# Reading a minibinder's interface with a minor tail protein

This site poses a problem of mixed chemistry: acidic and basic side chains lie among exposed backbone groups and small nonpolar patches, spread over helices, strands and loops. The target is a minor tail protein from Actinomycetes, and the binder has 70 residues. All structures and binding outcomes here are computed, with no measured affinity behind them.

Target sequence: MTPYGAPAAIRHCVVADALTDLTLTELDLAVDTCQRRIIVPGVLRASYPITSPAAGDEARKIVAGRTVIHVMRDVDIWGSYLIWHAEPAMDDQGHLTLQLQGASLESYPYRRKIRADLTYADVDQIEIARQLLTHMAARPEGDMGLALMGGLSGTLRDRTYRASESATYGERLEQLANVIGGFEYMIRTRIDTVTGQRVREWVWATRLGSPGIVRDITQPGVIKSWSYPEDATQAATAWQTRGDTIQDDLSAASEPLMSDVYEDTARLAAGWPLLDRTEDYSSVRRISTLNAHAEQLRDTRSGSVSIPRITVHFDDAFSIDPNYLGDTARFTLVNDWFPLSPSGAPTFSRAWRIVGMDIKPPTSDDGEERAELIFEEA

Starting binder: MLHQVNHEKFRIVAWDYSPEEINKALSEYLEKKEENDGLSEEEEQDLLIMALMKYSKKPGRIRLYPSSSS

A model of the two together, with the target as the first chain:
Amino acid sequence: MTPYGAPAAIRHCVVADALTDLTLTELDLAVDTCQRRIIVPGVLRASYPITSPAAGDEARKIVAGRTVIHVMRDVDIWGSYLIWHAEPAMDDQGHLTLQLQGASLESYPYRRKIRADLTYADVDQIEIARQLLTHMAARPEGDMGLALMGGLSGTLRDRTYRASESATYGERLEQLANVIGGFEYMIRTRIDTVTGQRVREWVWATRLGSPGIVRDITQPGVIKSWSYPEDATQAATAWQTRGDTIQDDLSAASEPLMSDVYEDTARLAAGWPLLDRTEDYSSVRRISTLNAHAEQLRDTRSGSVSIPRITVHFDDAFSIDPNYLGDTARFTLVNDWFPLSPSGAPTFSRAWRIVGMDIKPPTSDDGEERAELIFEEA
Amino acid sequence: MLHQVNHEKFRIVAWDYSPEEINKALSEYLEKKEENDGLSEEEEQDLLIMALMKYSKKPGRIRLYPSSSS
């Protein structure tokens, strides 16, 4: 490895007070992981070498539970992370580092309990979300300064949130957002171009991102690596479910309830072998429920989804801003497994929605900024 | 990583859930549905999402979609 602080892989970061967002210092951190995801808090893992007394003075300004780190890309903030773990450590070579872990601002509502009964009847789901966030921020010590995006989805909900359930604002937001016809949200930090001040924005849409396919991403090109699994380890052509152990007769042996076996006759007719699965639902006490579920598992061919793993390279000509997730991109692969057709057209061109990114700054070893993309089906 | 489970009226998409976590949640959900007649579709969704969140060992994403099967 080159001397500490030498390669372009190091990220400039702004260290700020979590409540006030007042800048405490600016540091160059070795950022191992900088994640952003729709709804879900993204992870930050980073380190800071402490090679002088001055570096120690700067590093001590980071206080777990009280500090936000803004990870910069040029003049933009690609992520703002509450630091939940700060660990100074010296290795057996005498190298002193501060190890840092944090989670993006979406994590804060998961650290706040709803301590009142809240009732919403016939209220737009977005207004419920804003009222939850406003309730969270009622005291100055709970106010992260979020600017709440206005507007309404047009979808009305009924909700009662009881204090006795001891749920967090994060949990209720996630629950509310993820029903059918729900919404998506992120927290973005932007720099106001007039004032130069950071603005923390809670933004929403029924579906974040632009409609349609907005990017074409090809090999050869910015795709650094990929894999695309075909996986039948969870495949089945015969399904059964197993339920609770029911004992109605004091003399009888206890045995679990079992559904009928439901065969995937179309797959068997197409030449698949028998592949059996039994799924355990130990709390279910009715055969009719077990039968319905086993039939559903067969009909929908339940199992894992084949999703590619794709890592892209970022440079001056190409990058994806992790504040604006939700776009669908078309991926075209050309290689010995996915050759061109005889007419010269690609044989693999598929679209996936990008719902997250694990951004790794360049390291001295590879020198390239890259991101592993997180997908859902288009 | 990513799991998709189709169940009745819903397609469940879950990131960072294990199959065991999903099965425990579905077991609890099916039990509560068995015990409660007359739940609205939205109430069923709330129960399912709550059960999934209860059995999650770390933050993960859940998304519900209408089932595509006829």
């Amino acid at each position: 490895m080159t001397p500490y602080g030498a390669p372009a892989a190091i990220r400039h970061c702004v260290v700020a007070d979590a409540l006030t967002d007042l800048t405490l210092t600016e540091l160059d951190l070795a950022v191992d992981t900088c994640q952003r995801r729709i709804i879900v808090p993204g992870v930050l893992r980073a380190s800071y070498p402490i090679t002088s007394p001055a570096a120690g003075d700067e590093a001590r300004k980071i206080v777990a539970g009280r500090t936000v780190i803004h990870v910069m890309r040029d003049v933009d903030i690609w992520g703002s992370y509450l630091i939940w773990h700060a660990e100074p450590a010296m290795d057996d070579q005498g190298h002193l580092t501060l190890q840092l872990q944090g989670a993006s601002l979406e994590s804060y509502p998961y650290r706040r309990k709803i301590r009142a009964d809240l009732t919403y009847a016939d209220v737009d789901q977005i207004e419920i979300a804003r009222q939850l966030l406003t309730h969270m921020a009622a005291r100055p010590e709970g106010d992260m300064g979020l600017a709440l995006m206005g507007g309404l989805s047009g979808t009305l909900r009924d909700r009662t949130y009881r204090a006795s359930e001891s749920a967090t604002y994060g949990e209720r937001l996630e629950q509310l957002a993820n029903v059918i016809g729900g919404f998506e949200y992120m927290i973005r930090t932007r720099i106001d171009t007039v004032t130069g001040q950071r603005v923390r924005e809670w933004v929403w849409a029924t579906r974040l991102g632009s409609p349609g396919i907005v990017r074409d991403i090809t090999q050869p090109g910015v795709i650094k690596s990929w894999s695309y699994p075909e996986d039948a380890t969870q495949a089945a052509t015969a399904w059964q479910t197993r339920g609770d152990t029911i004992q109605d007769d004091l003399s009888a042996a206890s045995e679990p309830l079992m559904s009928d076996v439901y065969e995937d006759t179309a797959r068997l007719a197409a030449g698949w072998p028998l592949l059996d699965r039994t799924e355990d639902y130990s709390s279910v006490r009715r055969i009719s429920t077990l039968n319905a579920h086993a039939e559903q598992l067969r009909d929908t061919r339940s199992g894992s989804v084949s999703i590619p793993r794709i890592t892209v390279h970022f440079d001056d000509a190409f990058s994806i801003d992790p504040n604006y997730l939700g776009d669908t991109a078309r991926f075209t692969l050309v290689n010995d497994w996915f050759p061109l057709s005889p007419s010269g057209a690609p044989t693999f061109s598929r679209a996936w929605r990008i719902v997250g990114m694990d951004i790794k700054p360049p390291t001295s070893d590879d020198g390239e900024e890259r991101a592993e993309l997180i997908f859902e089906e288009a | 990583m990513l799991h998709q489970v189709n169940h009745e009226k819903f397609r469940i998409v879950a990131w960072d859930y294990s199959p065991e976590e999903i099965n425990k949640a579905l077991s609890e959900y099916l039990e509560k549905k068995e015990e409660n007649d007359g739940l609205s579709e939205e109430e069923e969704q709330d129960l399912l999402i709550m059960a999934l969140m209860k059995y999650s060992k770390k933050p993960g994403r859940i998304r519900l979609y209408p089932s595509s099967s006829s």

Each design is built from, and compared with, the best so far, called the current lead. Swaps always refer to the binder. They come in groups, so no outcome can be pinned on one alone.

## Helix 2 and strand 3

Design 1: for binding to the target, is M53Q with P59W an upgrade or a downgrade?

Result: A predicted upgrade, and both swaps carry forward. In helix 2, Met53 only rests against the target's Glu171 and Glu174, whereas Gln53 hydrogen-bonds to Glu171's backbone and to Glu174. Loop residue Pro59 has no lasting contact, but Trp59 lies against the target's Pro41, Ser107 and Tyr110 and makes a backbone hydrogen bond to Arg37. An amide near acids and a broad ring on unused surface could both help.

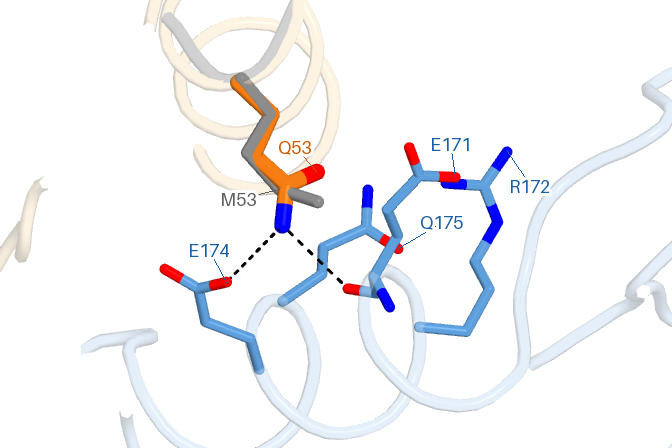
M53Q near the target's Glu171 and Glu174, with the old side chain gray, the new one orange and target residues blue. Throughout, dashed lines are the polar contacts of just the one model drawn; the text goes by what most predictions agree on, which may be fewer bonds.

Design 2: what's the binding verdict on M50L with L64Q?

Result: Very unfavorable, with much weaker predicted binding. In the lead, Met50 sits against the target's Arg172 and Gln175, while strand 3's Leu64 grazes Asn178 and Ile180. Branched leucine may fit less well than flexible methionine, but no reliable bound structure emerges to show it.

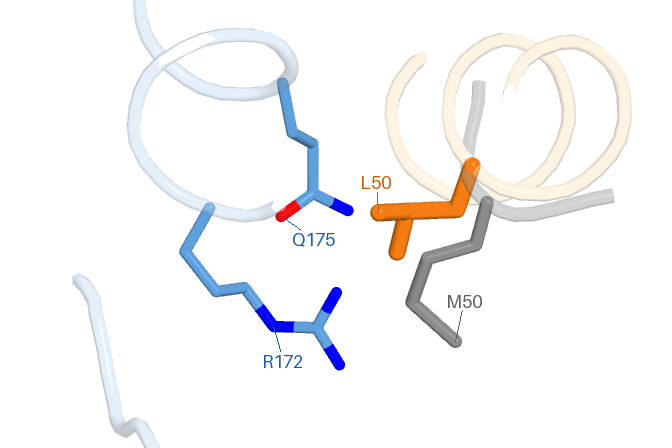
M50L overlaid on the earlier pose, beside the target's Arg172 and Gln175.

Design 3: do H3K, M50P, R61Q and L64F leave binding better or worse than the current lead's?

Result: Far worse in the prediction, with no dependable pose. Gln61 cannot keep Arg61's salt bridge to the target's Glu184, and proline at 50 probably distorts helix 2. The binder's His3, which touches the target's Ser304, and its Leu64 also change.

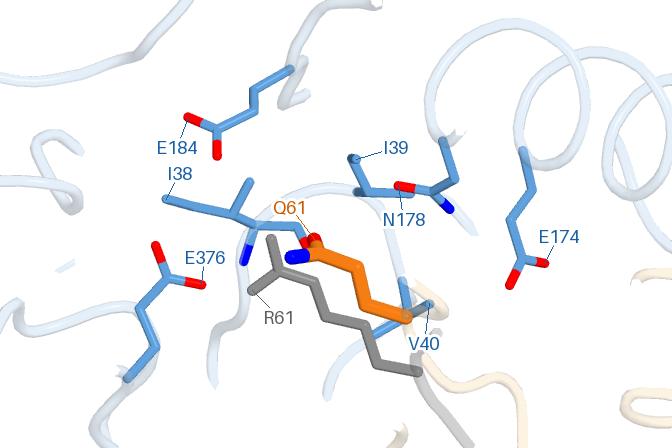
R61Q overlaid on the earlier pose, near the target's Val40 and Glu184.

## Strand 1 and the helices

Design 4: what do N6E, H7F and N23Y do to affinity?

Result: They raise predicted affinity and join the lead. In helix 1, Tyr23 exchanges Asn23's hydrogen bonds to the target's Glu279 and Tyr281 for packing against both, plus Leu297. In strand 1, Phe7 loses His7's hydrogen bond to the target's His293 but touches both it and Tyr281. Residue 6 shifts its backbone bond from the target's Gln296 to Ser302. Wider aromatic contact may explain the gain.

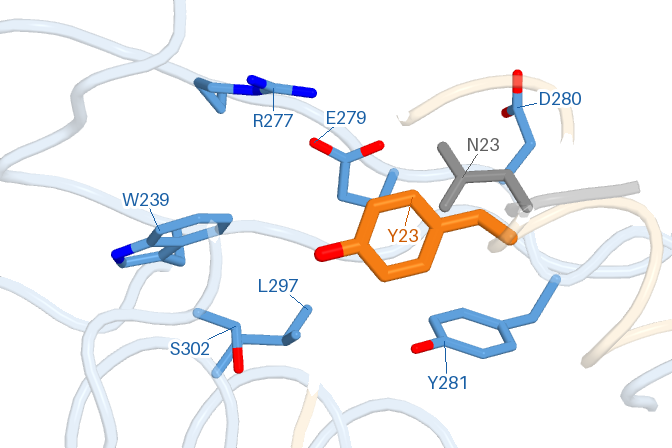
N23Y among the target's Glu279, Tyr281 and Leu297.

Design 5: is the variant with L2T, Q4E, P19L and I62T an upgrade or a downgrade?

Result: An upgrade in the model, so all four stay. Residues 2 and 4 lose backbone pairing with the target's Val305 and Gly303, while the binder's Glu6 gains it with Arg301. Thr2 still touches the target's Ile307, Leu19 still meets Gln234, and Thr62 keeps a backbone bond to Asn178. Glu4 even approaches the target's like-charged Glu377, so the contacts do not readily explain the improvement.

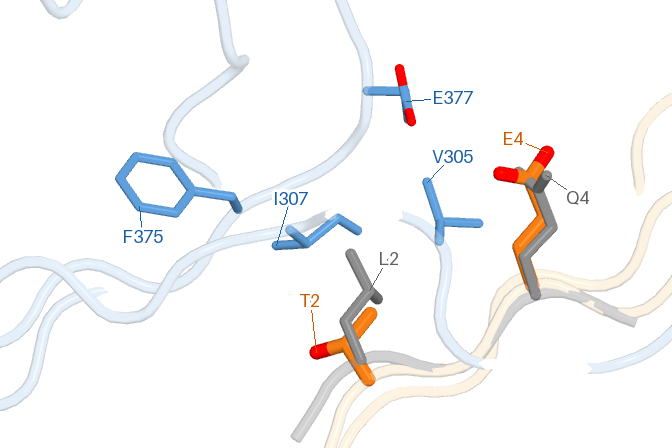
Q4E and L2T, with the old binder overlaid on the new pose, near the target's Val305, Ile307 and Glu377.

Design 6: what's the binding verdict on F7L, L19F, E20R and E42Y?

Result: Much weaker binding is predicted, and the pose is uncertain. Helix 2's Glu42 forms salt bridges with the target's Arg157 and Arg159, which tyrosine cannot do. The other swaps shrink the side chain on the target's Thr300, add bulk by Gln234 and put a positive charge near Arg277, so several causes are plausible.

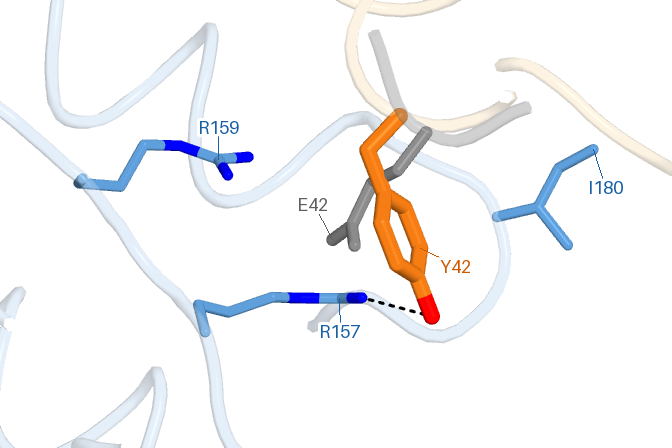
E42Y beside the target's Arg157 and Arg159.

Design 7: do V5A, E6G, E34R and Q53M leave binding better or worse?

Result: Far worse, as modelled, with no trustworthy pose. Helix 1's Glu34 hydrogen-bonds to the target's Thr289, and arginine reverses its charge. Ala5 and Gly6 may loosen strand 1 along the target's Arg301 and Ser302, while Met53 gives up the amide facing Glu171.

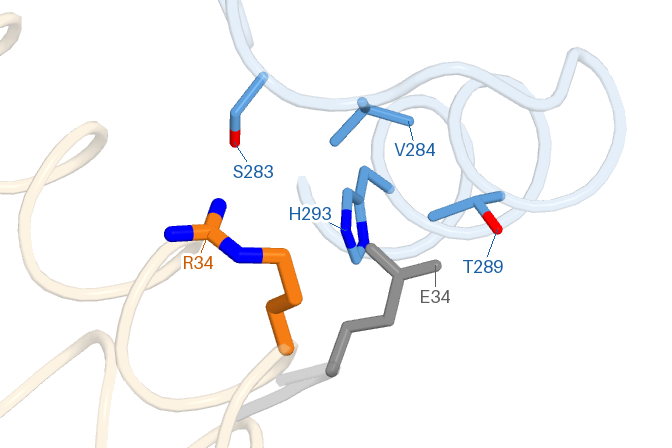
E34R overlaid on the earlier pose, near the target's Thr289 and His293.

Design 8: what do E4L, E34Y and Q45I do to affinity?

Result: They lower predicted affinity sharply, leaving the pose unresolved. Leu4 removes a like-charge pairing with the target's Glu377, but any benefit is hidden. Tyr34 replaces the acid at the target's Thr289. Ile45 replaces a helix 2 glutamine that lies on the target's Val179 and Ile180 and bonds to Ile180's backbone, which an isoleucine side chain cannot do.

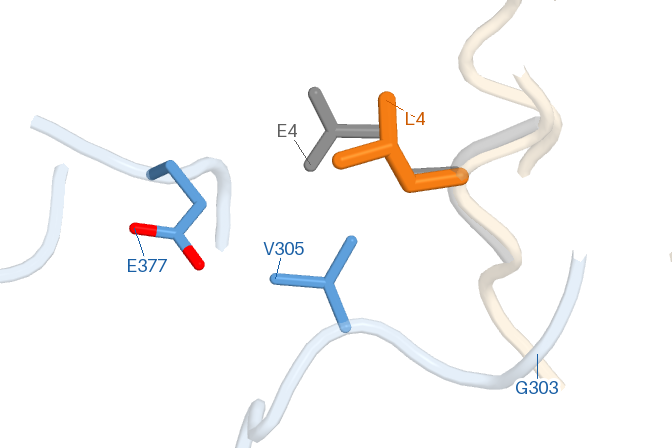
E4L overlaid on the earlier pose, near the target's Val305 and Glu377.

Design 9: is combining E4Y, L30F, E34D and Q45F an upgrade or a downgrade?

Result: A large predicted downgrade, without a credible pose. Asp34 keeps the charge but may fall short of the target's Thr289, and Phe45 has no amide. Phe30 could crowd the target's Tyr281, His293 and Gln296, where Leu30 sits. Tyr4's effect near the target's Glu377 is unknown.

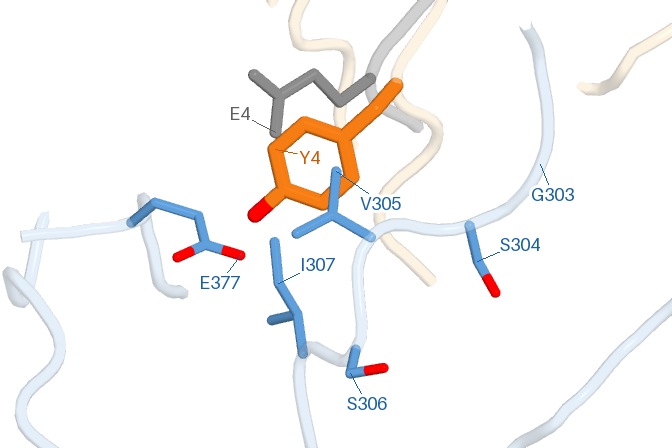
E4Y overlaid on the earlier pose, near the target's Val305 and Glu377.

Design 10: what's the binding verdict on H3F, E4L, E6L and E35D?

Result: Strongly unfavorable in the prediction, with no settled pose. The binder's His3 and Glu35 have little target contact, while Glu6 lies against the target's Arg301. Three new hydrophobic side chains may disturb strand 1, but that is conjecture.

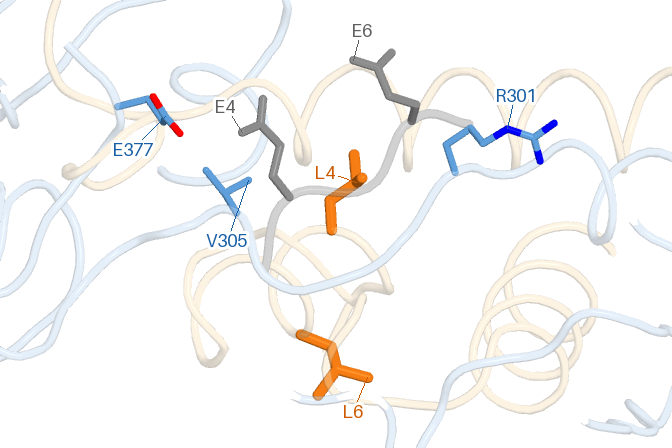
E4L and E6L overlaid on the earlier pose, near the target's Arg301, Val305 and Glu377.

## Helix 1 and the strands

Design 11: do F10M, L30Q, E31T and P66F leave binding better or worse?

Result: Neither; predicted binding is about equal, and the lead stays. Gln30 hydrogen-bonds to the target's Tyr281, His293 and Gln296, which Leu30 only touches, but Thr31 loses Glu31's bonds to Ser283. Met10 has less contact than Phe10 with the target's Ile180, which Phe66 touches as Pro66 does. Gains and losses may cancel.

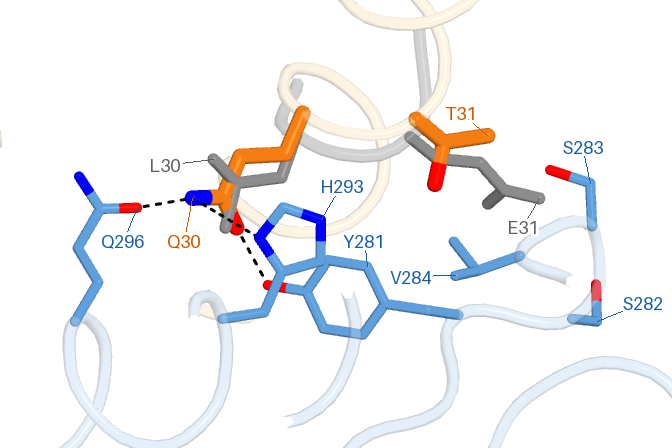
L30Q and E31T near the target's Tyr281, Ser283, His293 and Gln296.

Design 12: what do E34D, R61E and L64I do to affinity?

Result: Predicted affinity falls steeply, and no pose is reliable. Arg61 bonds to the target's Asn178 and pairs with Glu184, which Glu61 would probably repel. Residue 34 is again shortened, and Ile64 adds branching where the backbone pairs with the target's Asn178.

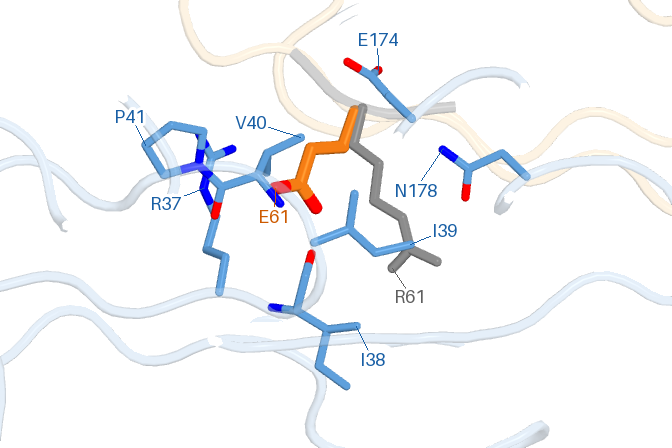
R61E overlaid on the earlier pose, near the target's Val40 and Asn178.

Design 13: is F7S with L19Q an upgrade or a downgrade?

Result: A predicted downgrade. Phe7 rests on the target's Thr300, whereas little Ser7 only brushes His293 and Gln296. Gln19 keeps Leu19's contact with the target's Gln234. The binder's Glu6, Glu8 and Arg61 also lose contacts, and losing the ring is a plausible contributor.

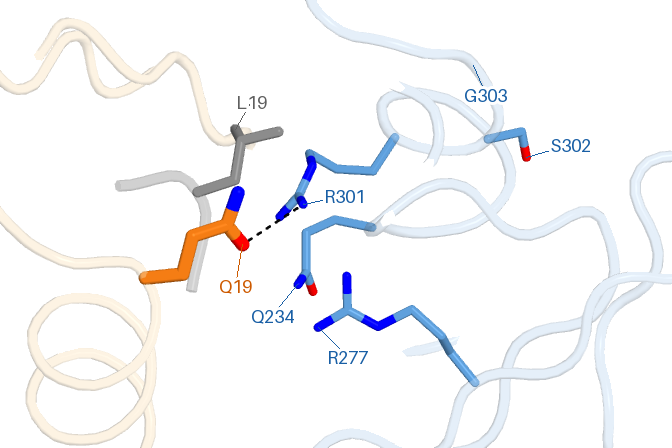
L19Q near the target's Gln234 and Arg301.

Design 14: what's the binding verdict on H3Y, Y23D, E44L and L52F?

Result: Favorable, with stronger predicted binding, and all four carry forward. Asp23 trades Tyr23's contacts with the target's Trp239, Arg277 and Ser302 for packing on Leu297 and a salt bridge to Arg301. Tyr3 reaches the target's Ser306, where His3 makes no steady contact. The binder's Thr2 and Glu4 now pair backbones with the target's Ile307 and Val305, though Glu6 lets go of Arg301. Positions 44 and 52 have no lasting target contact either way. The charge match and strand pairing may both help.

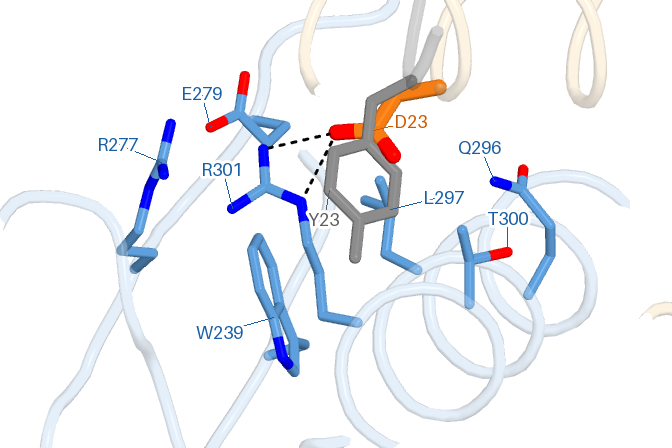
Y23D near the target's Trp239, Leu297 and Arg301.

Design 15: do V13A, Q45I and Y65N leave binding better or worse?

Result: Far worse by prediction, with no convincing pose. Gln45's amide is lost again. Asn65 may be too short to keep strand 3's hydrogen bond from Tyr65 to the target's Glu376, a residue that the binder's Val13 only skims.

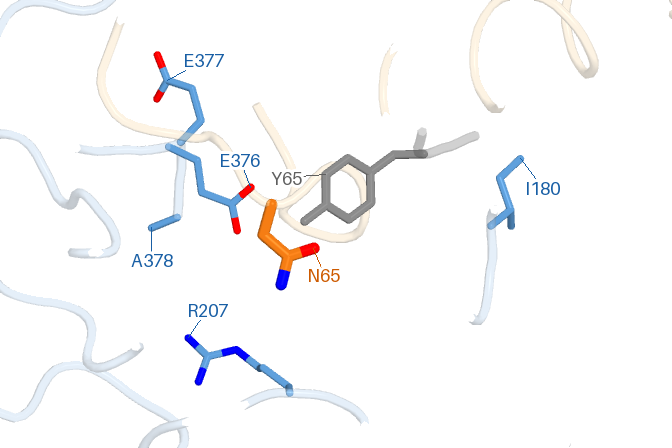
Y65N overlaid on the earlier pose, near the target's Glu376.

Design 16: what do D23T, L30Q and E42Q do to affinity?

Result: Nothing meaningful; predicted affinity holds steady, and the swaps are not kept. Thr23 and Gln42 replace salt bridges with hydrogen bonds to the target's Arg301 and Arg159, respectively. Gln30 adds bonds to the target's Tyr281 and Gln296, perhaps compensating.

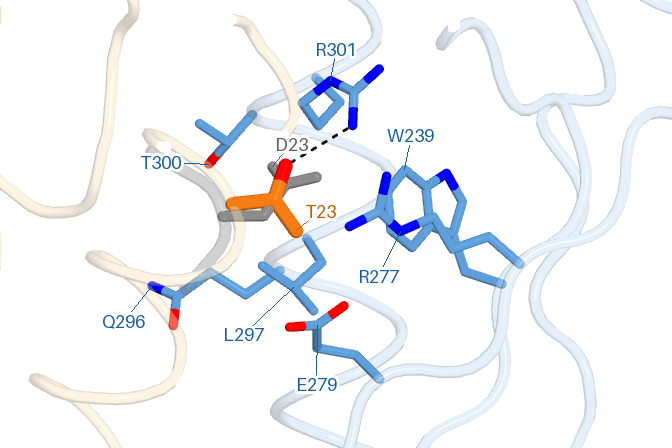
D23T near the target's Trp239, Glu279 and Arg301.

## What the target wants

Design 14 is the overall best, with a confidently modelled interface and far better predicted binding than the start.

Final binder: MTYEVEFEKFRIVAWDYSLEEIDKALSEYLEKKEENDGLSEEELQDLLIMAFQKYSKKWGRTRLYPSSSS

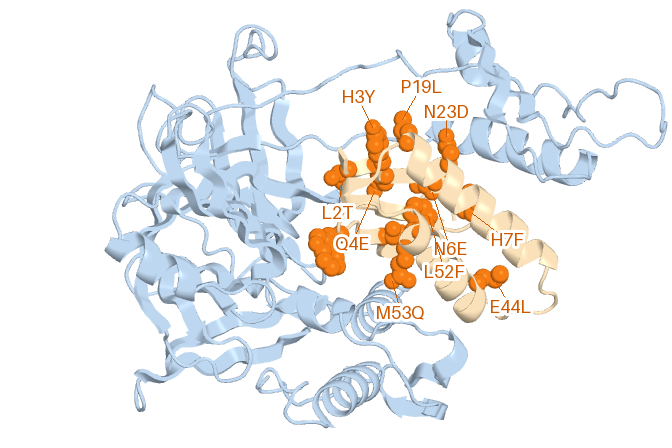
The final complex, with the target pale blue, the binder pale orange and side chains that differ from the start as orange spheres.

The predictions favor backbone pairing from binder residues 2 and 4 to the target's Ile307 and Val305, and from residue 64 to Asn178. They favor large rings at binder positions 7 and 59, and side chains that hydrogen-bond at 45, 53 and 65: glutamine, glutamine and tyrosine.

The favored charges complement the target's: binder Arg61 and Arg63 face Glu184, Asp16 faces Arg37 and Arg309, Asp23 faces Arg301, Glu34 faces Arg286, and Glu42 and Asp46 face Arg159. Neutral polar residues appear tolerable at 23 and 42, at least alongside Gln30.

Every design that replaces the binder's Glu4, Glu34, Gln45, Met50, Arg61 or Leu64 fares far worse, though always with other swaps present. The predictions therefore favor keeping these, and especially avoiding an acid at 61, a hydrophobic side chain at 45 or proline within helix 2.